# Redesigning a nanobody against a nuclear transport factor 2 family protein

The target is a nuclear transport factor 2 family protein from an unclassified Mucilaginibacter.

Target sequence: MKKINLLLFPVIGLAFVACNRPSAATVNTSSTKENEAIVRAAFEAFNQHDWSKMASYYAEPAVFLDPEYGTEYVNKTQKESADNHANLEKFSPDIKDSITTMIAAGDKVAIEFISSGITADKKHWKLPVSAVLTLKNGKIIKDATYYNHEK

Starting nanobody, numbered sequentially along the chain: QVQLVESGGGSVQPGESLRLSCQASGRDIIFSSMAWYRQAPGKQRELVARITLGGGAKYGDSAWGRFTISRDNTRNTVYLQMTSLNVEDTAVYYCNGSTDFAGAIDDPDDYWGRGTQVTVSS

Here is the predicted structure of the unmutated complex.
């Protein structure tokens, strides 16, 4: 005997009582502007080669995707990140990252930038880069970086 | 002048393991992408593994899942850990360094070792 129970429409009222809070849209707008400011500050610290200050904008630890690390996300502490960038500075003492596009939405900031420099052994380089950063509680928790790495 | 010197080659039986080493001198390997190539008799030289300055690794088809490339910048050395060796892995293995990195504009420099023989036979 098959019963089609039309009582599956019950009680819209119970859900509505729990959902009668102000919209979070205004809060999200403030978080979006704060996230942009954090990312710009991280790039400013990068361009000053203040690696500990740059790393301080990241969570402890954060996850990184970067072709230089392989094809998987890796966990890095703030100290590991600062040390990695100190090594990058040994490689290219004048390294600079110049933002060309920034789009913030929700907990994410998408960036296009040009990374460039001259290596300590006098090789010139210039690299268009895209990154998607995820922020939580005012810190970058995830940094997914993409660029042409082969050749 | 840059020198790359391979070691750790030799004769082993199928299923055994070997670890190859490449000692660099005259240049710090932190400035180079490093690689292992091999050449079997009658075949063209082929990529076995490459490791970026940041430690990302890429493997040729013949090495995938069995071999691991690593680098020790403090010892200026690159390694190839080879496991589950078979007779088809018999070749001369060459260490390579290159200044061909992401975003490089200038022509790269390449450095080659003299090679080390690996022989897998029962």
């Amino acid at each position: 005997m098959k019963k089609i129970n039309l009582l599956l429409f019950p009680v819209i009222g119970l859900a509505f009582v729990a959902c009668n809070r102000p919209s979070a849209a205004t809060v999200n707008t403030s978080s979006t502007k704060e996230n942009e400011a954090i990312v710009r500050a991280a790039f400013e610290a990068f361009n000053q080669h203040d690696w500990s200050k740059m790393a301080s904008y990241y969570a402890e630890p954060a996850v990184f995707l970067d072709p230089e690390y392989g094809t998987e996300y890796v966990n890095k502490t703030q100290k590991e990140s600062a040390d990695n960038h100190a090594n990058l500075e040994k490689f290219s003492p004048d390294i600079k990252d110049s933002i060309t596009t920034m789009i913030a939405a929700g907990d994410k900031v998408a960036i296009e930038f040009i990374s460039s420099g001259i290596t300590a052994d006098k090789k010139h380089w210039k690299l268009p880069v895209s990154a998607v950063l995820t922020l939580k509680n005012g810190k970058i928790i995830k940094d997914a970086t993409y660029y042409n790495h082969e050749k | 002048q840059v020198q790359l010197v391979e070691s750790g080659g030799g004769s082993v039986q199928p299923g055994e393991s070997l670890r190859l080493s490449c000692q660099a001198s005259g240049r710090d390997i932190i400035f180079s992408s490093m690689a292992w190539y091999r050449q079997a008799p009658g075949k063209q030289r082929e990529l076995v593994a490459r490791i970026t300055l940041g430690g990302g690794a890429k493997y040729g088809d013949s090495a995938w899942g069995r071999f691991t490339i690593s680098r020790d910048n403090t010892r200026n050395t690159v390694y190839l850990q080879m496991t589950s060796l078979n007779v088809e892995d018999t070749a001369v293995y060459y260490c390579n360094g290159s200044t061909d990195f992401a975003g490089a504009i200038d022509d790269p420099d390449d450095y080659w070792g003299r090679g080390t023989q690996v022989t897998v036979s029962s």

All structures and binding outcomes here are computed predictions, not measurements.

## Design 1: Thr99His

Thr99His puts an imidazole ring in the binder's CDR3, where threonine only grazes target Asp121 and Lys123. The model predicts impaired binding.

His99 forms a hydrogen bond with Asp121, but binder Phe101 and Asp106 lose their packing against Lys123, and Asp106 loses a hydrogen bond to target His124. The ring seems to cost its neighbours more than its own bond is worth.

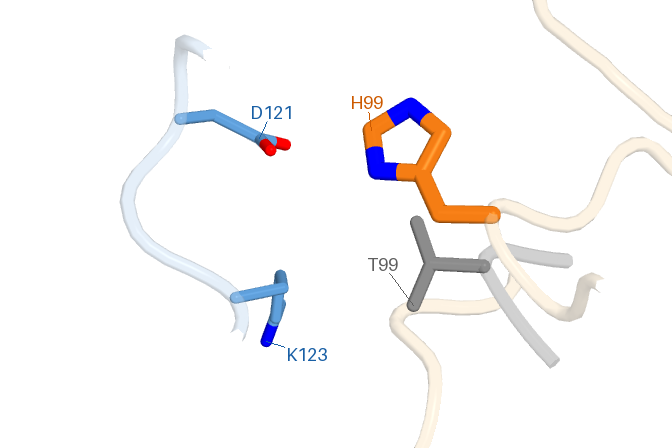
Thr99His near target Asp121 and Lys123, with the old side chain in gray, the new one in orange and target residues in blue. These views use one predicted model apiece and draw its polar contacts as dashes; the description keeps to bonds found in a majority of the models.

## Design 2: Gly103Phe

Gly103Phe adds a large aromatic side chain to a CDR3 glycine whose backbone hydrogen-bonds to that of target Lys126. Next to the parent sequence, the best design so far, this variant is predicted to bind far worse.

Phe103 keeps the bond and lies against target Trp125 and Leu127, but the binder shifts and its Phe101 leaves target Thr119 and Lys123. Making room for the ring probably spoils the loop's fit.

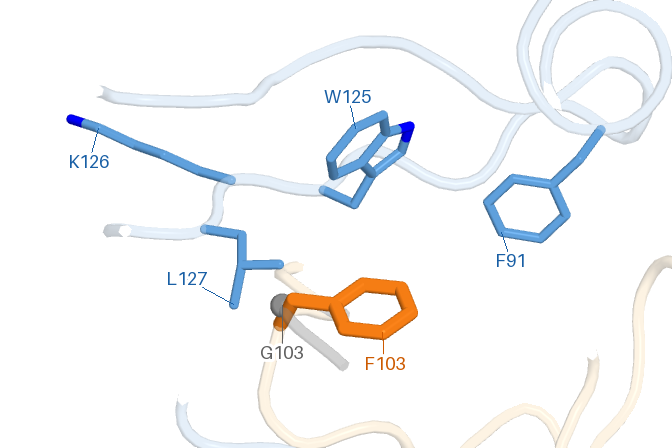
Gly103Phe with target Phe91, Trp125, Lys126 and Leu127.

## Design 3: Ile30Leu

Ile30Leu reshapes a CDR1 side chain that makes only glancing contact with Lys90 and Phe91 on a target helix. With this change, the modelled binder appears to hold the target more tightly, and the design becomes the parent sequence.

Leu30 rests on target Asn87, and binder Ser32 settles against Phe91. Meanwhile binder Phe31 leaves target Phe91 and Ala120, and binder Phe101 leaves target Lys123. Moving the side chain's branch one carbon outward may let CDR1 sit better along the helix.

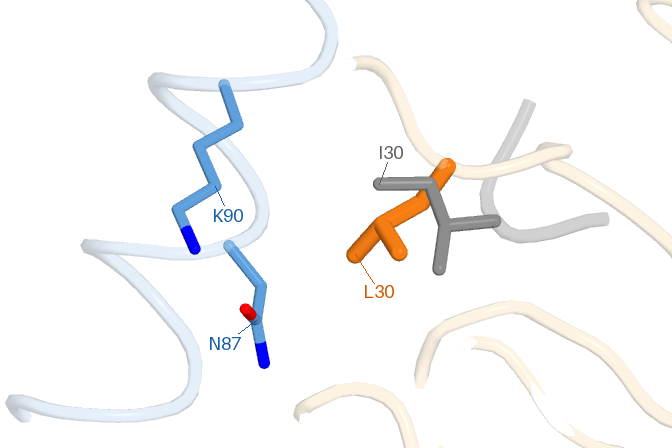
Ile30Leu beside target Asn87 and Lys90.

## Design 4: Thr99Ser

Thr99Ser removes a methyl group from the CDR3 threonine that brushes target Asp121 and Lys123. There is reason to expect weaker binding.

Ser99 only skims Lys123. Binder Phe101 regains that lysine, while binder Phe31 meets target Lys90 and Phe91 and binder Ser32 loses Phe91. Since both a larger and a smaller residue fare worse, threonine may help shape the loops despite its scant contact with the target.

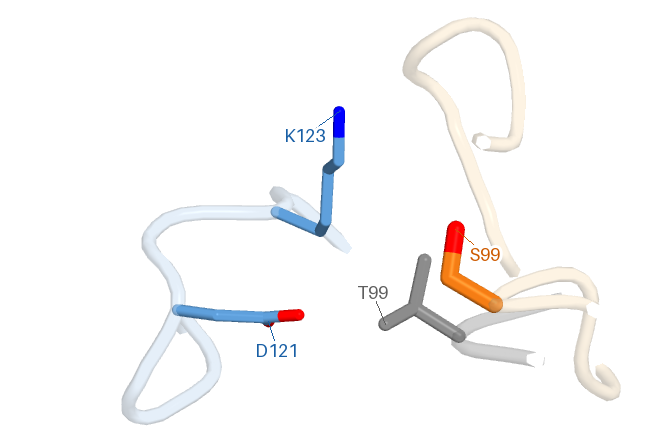
Thr99Ser near target Asp121 and Lys123.

## Design 5: Ile105Thr

Ile105Thr places a smaller, polar residue in CDR3, where isoleucine packs against target His124 and Trp125 and shares a backbone hydrogen bond with His124. The model's output points to impaired binding.

Thr105 keeps that bond and adds another to the His124 backbone, but the packing disappears. CDR1 also rearranges, with Leu30 and Ser32 giving up their contacts as Phe31 recovers its original ones. An extra hydrogen bond apparently cannot replace nonpolar cover for the target's rings.

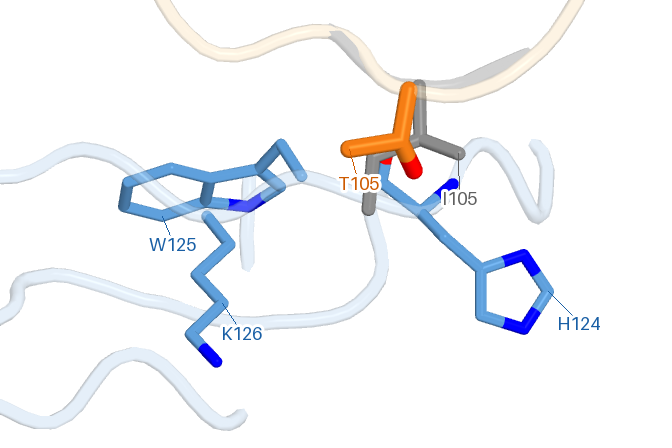
Ile105Thr with target His124, Trp125 and Lys126.

## Design 6: Gly103Met

Gly103Met gives a long, flexible side chain to the CDR3 glycine that pairs with the backbone of target Lys126. Compared with the parent sequence, the variant is predicted to bind worse.

Met103 lies against target His149 and Glu150 instead, and the binder moves. Its Leu30 and Leu53 gain helix contacts, but its Ile105 lets go of target His124 and its Phe101 leaves target Thr119. Losing the backbone pairing with the target strand is the likely cost.

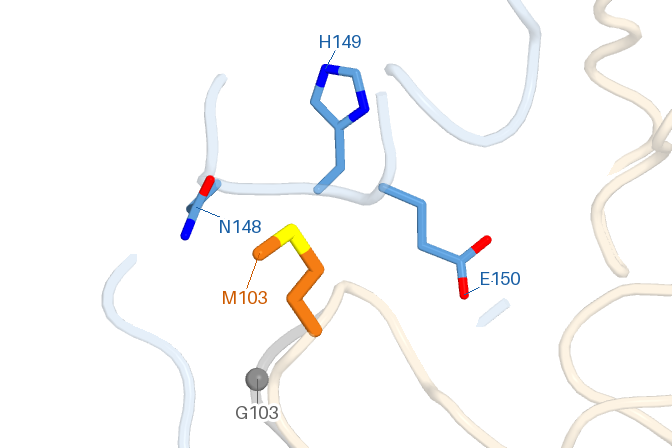
Gly103Met near target Asn148, His149 and Glu150, with the old binder laid onto the new pose.

## Design 7: Gly56Val

Gly56Val introduces a branched side chain into CDR2, at a glycine bonded backbone to backbone with target Glu68. With this change, the modelled binder appears to bind far less tightly.

Val56 touches target Glu68, Tyr69 and Gly70, but the backbone bonds from binder positions 55 and 56 are both gone. This glycine-rich turn probably needs a conformation or a close approach that valine does not allow.

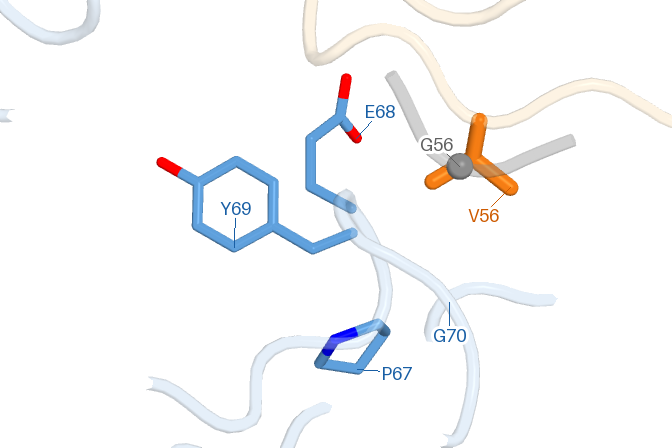
Gly56Val beside target Pro67, Glu68, Tyr69 and Gly70.

## Design 8: Asp100Glu

Asp100Glu lengthens a CDR3 side chain that, in the parent sequence, lies against target Lys151 and forms a salt bridge with it. The change is expected to weaken binding.

Glu100 hardly meets the lysine, the binder shifts, and its Phe31 replaces its Ser32 on target Phe91. The charge is the same, so the extra methylene probably misplaces the carboxylate.

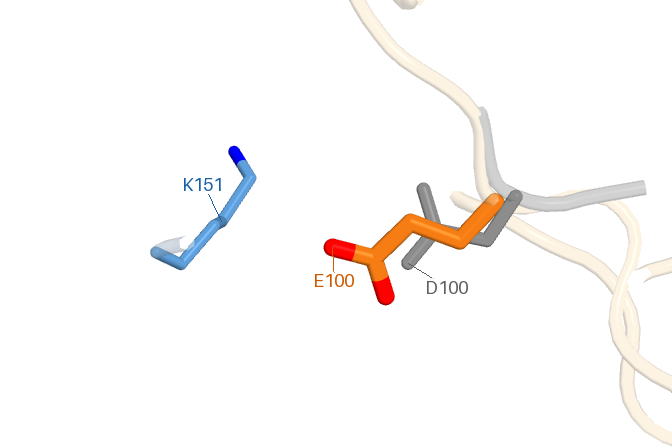
Asp100Glu with target Lys151.

## Design 9: Ile105Glu

Ile105Glu brings a negative charge to the CDR3 position that covers target His124 and Trp125 and bonds to the His124 backbone. The computed result is impaired binding.

Glu105 retains these contacts, although binder Asp106 loses a hydrogen bond to His124 and binder Ser32 leaves target Phe91. Partly shielding a carboxylate from water is costly, which, together with the threonine result, suggests that this spot prefers a hydrophobic residue.

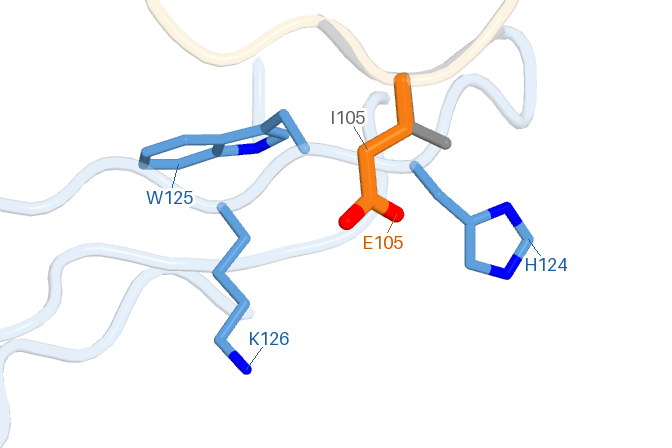
Ile105Glu beside target His124, Trp125 and Lys126.

## Design 10: Leu30Thr

Leu30Thr puts a shorter, polar residue in CDR1, where leucine leans on target Asn87. Set against the parent sequence, the variant binds worse in the model.

Thr30 finds no lasting contact, and binder Phe31 again takes over target Phe91 from binder Ser32. Threonine branches close to the backbone, as isoleucine does, supporting the idea that leucine's shape and reach suit this position.

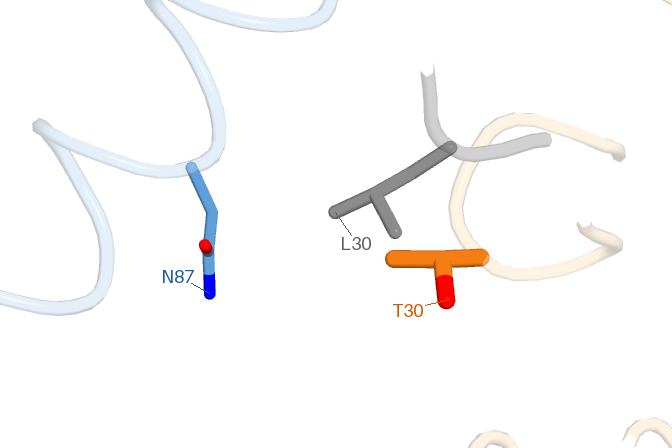
Leu30Thr near target Asn87.

## Design 11: Phe101Glu

Phe101Glu swaps a ring for a carboxylate at the CDR3 position nestled against target Phe91, Thr119 and Trp125. The binder is predicted to bind far less tightly.

The model cannot place this variant reliably, so there are no new contacts to interpret. A charge is plausibly a poor match for such an aromatic patch.

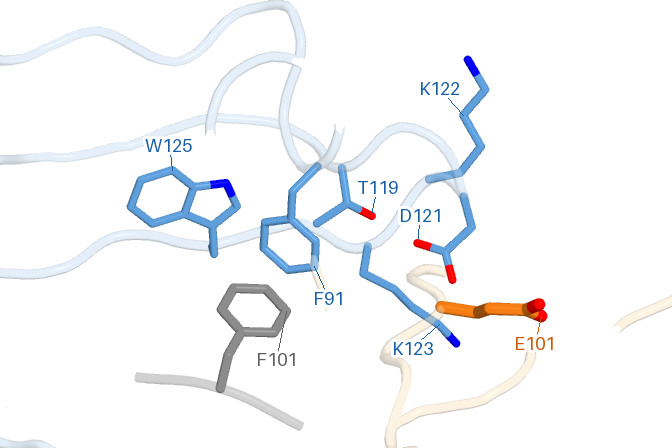
Phe101Glu laid onto the earlier design's pose, with target Phe91, Thr119, Asp121, Lys122, Lys123 and Trp125.

## Design 12: Phe101Met

Phe101Met replaces the same ring, which contacts target Phe91, Thr119 and Trp125, with a flexible thioether chain. There is reason to expect stronger binding, and the change joins Ile30Leu in the parent sequence.

Met101 packs against Phe91 and Trp125 but no longer against Thr119, so added contacts do not explain the gain. Methionine is nonpolar, and its sulfur often sits well against aromatic rings. It may adapt to this patch better than rigid phenylalanine does.

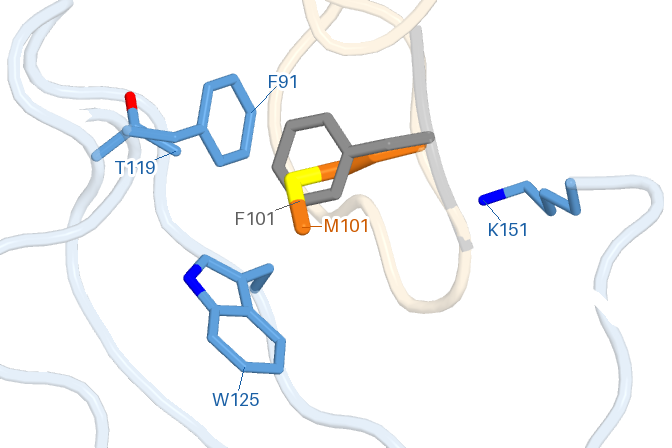
Phe101Met with target Phe91, Thr119, Trp125 and Lys151.

## Design 13: Ser32Val

Ser32Val makes the CDR1 residue lying against target Phe91 larger and nonpolar. The model reports impaired binding.

Val32 still contacts Phe91, but binder Leu53 moves from that ring to target Asn87, while binder Asp100 gains packing on target Lys151. Valine's branched side chain may crowd Leu53 off the ring that the two positions share.

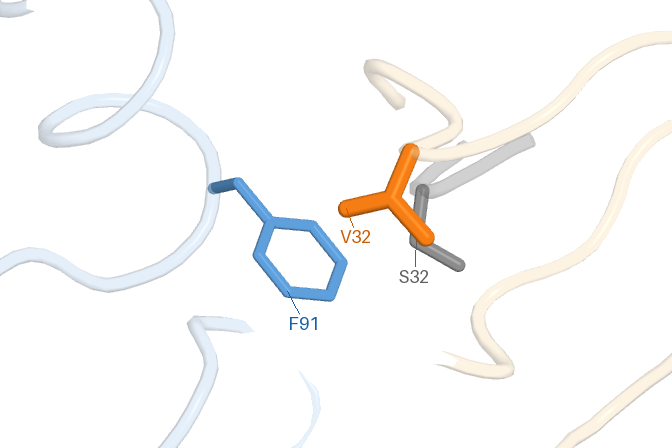
Ser32Val beside target Phe91.

## Design 14: Ala102Pro

Ala102Pro constrains the CDR3 backbone where alanine meets target Leu127 and Tyr147. The variant is predicted to bind about as well as the parent sequence, which keeps its alanine.

Pro102 preserves both contacts and adds target His149. The site seems to accept either compact, nonpolar residue, with no clear return on the extra contact.

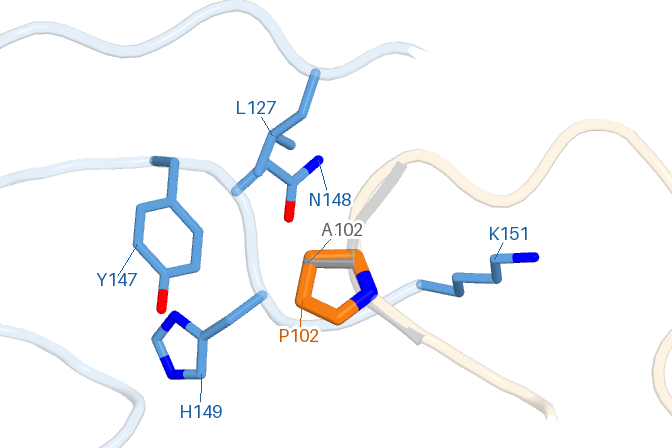
Ala102Pro among target Leu127, Tyr147, Asn148, His149 and Lys151.

## Design 15: Gly103Ser

Gly103Ser adds a small polar side chain where the CDR3 backbone pairs with target Lys126. In the model, the binder appears to hold on far less tightly.

Ser103 abandons Lys126, bonds to the backbone of target Glu150, and packs against Glu150 and Lys151. Among other rearrangements, binder Ile105 loses its backbone bond and packing with target His124. Aromatic, flexible and small replacements all do worse, suggesting that the loop needs glycine's backbone freedom or its lack of a side chain.

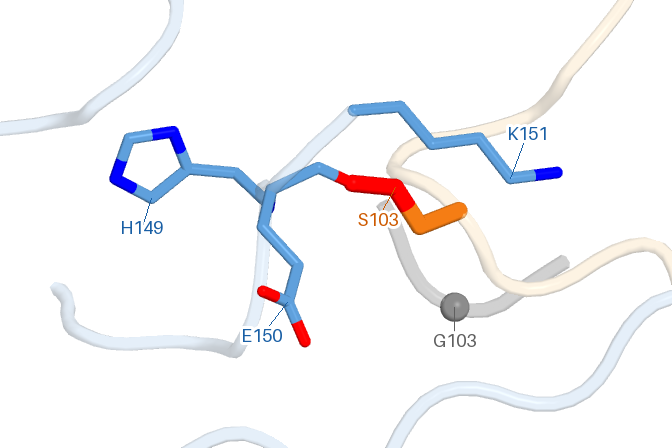
Gly103Ser near target His149, Glu150 and Lys151, with the old binder laid onto the new pose.

## Design 16: Thr52Asp

Thr52Asp puts an acid in CDR2, where threonine hydrogen-bonds to the backbone of target Glu68. Binding is expected to be much weaker.

Asp52 bonds to target His149 instead, and its charge sits close to that of Glu68. The binder shifts, and its Phe31 displaces its Ser32 from target Phe91. Repulsion between the carboxylates probably compounds the loss of the original bond.

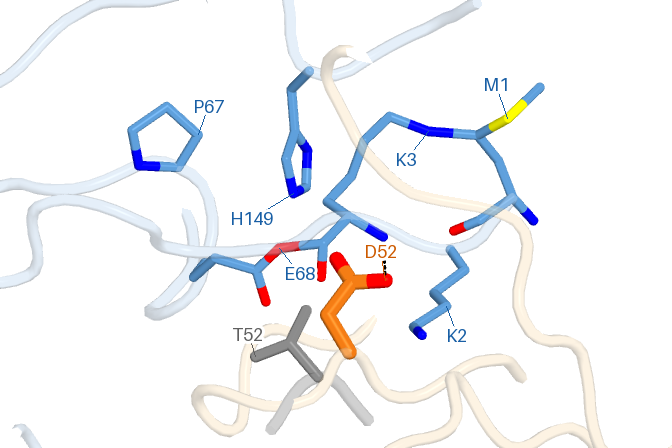
Thr52Asp with target residues including Pro67, Glu68 and His149.

## Design 17: Gly55Ser

Gly55Ser adds a hydroxymethyl group to a CDR2 glycine that shares a backbone hydrogen bond with target Glu68. The prediction is impaired binding.

Ser55 loses the bond and only brushes Glu68. As at position 56, the turn seems to rely on glycine to present its backbone to the target.

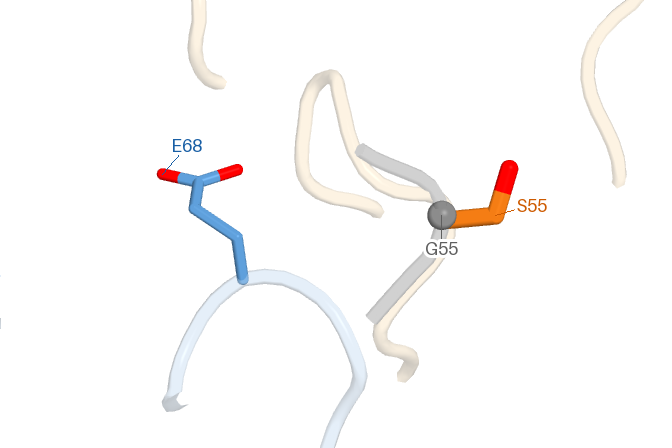
Gly55Ser beside target Glu68.

## Design 18: Ser32Ala

Ser32Ala removes the hydroxyl from the CDR1 serine resting on target Phe91. Next to the parent sequence, the variant is predicted to bind better, and the change is kept.

Ala32 stays against Phe91, as does binder Leu53, and the binder's framework residue Asn73 now reaches target Asn87. A methyl group probably offers the ring a nonpolar partner without valine's bulk.

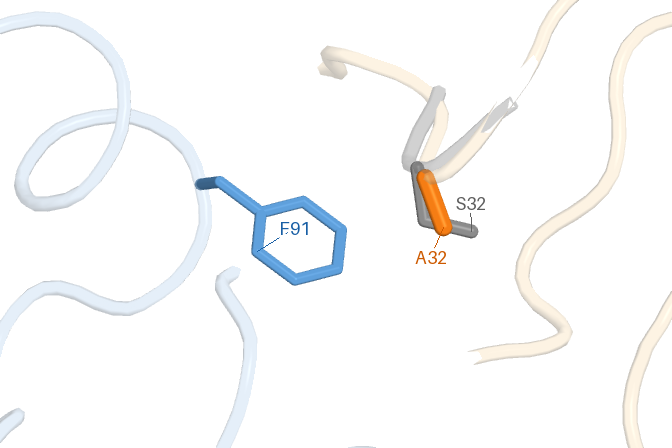
Ser32Ala with target Phe91.

## What this target asks of a binder

The best design carries Ile30Leu, Ser32Ala and Phe101Met. It is predicted to bind far better than the starting nanobody, and its interface is modelled with confidence.

Final sequence: QVQLVESGGGSVQPGESLRLSCQASGRDILFASMAWYRQAPGKQRELVARITLGGGAKYGDSAWGRFTISRDNTRNTVYLQMTSLNVEDTAVYYCNGSTDMAGAIDDPDDYWGRGTQVTVSS

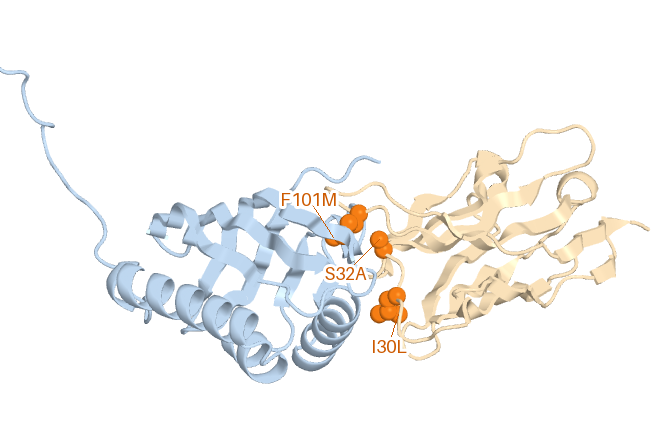
The whole final complex, with the target in pale blue, the binder in pale orange and the side chains that differ from the start as orange spheres.

The predictions favor nonpolar side chains of well-matched shape around target Phe91 and Trp125. On the binder, that means methionine at 101, isoleucine at 105 and a small alanine at 32, which leaves room for Leu53. Leucine at 30 reaches Asn87 and Lys90 on the target helix, and either alanine or proline at 102 suits target Leu127 and Tyr147.

They also favor preserving the backbone hydrogen bonds. In CDR2, Thr52 and the glycines at 54 to 56 hold target Glu68. In CDR3, Gly103 and Ile105 pair with the target strand at Lys126 and His124. Binder Asp106, Asp107 and Asp109 add polar contacts around target Lys123 and His124, though no design tests them. Binder Thr99 and Asp100 are preferred even over close chemical relatives.

The predictions disfavor side chains at binder positions 55, 56 and 103, an acid beside target Glu68, and polar or charged replacements at binder 101 or 105. Against this target, they reward modest adjustments of nonpolar shape that leave the backbone pairing intact.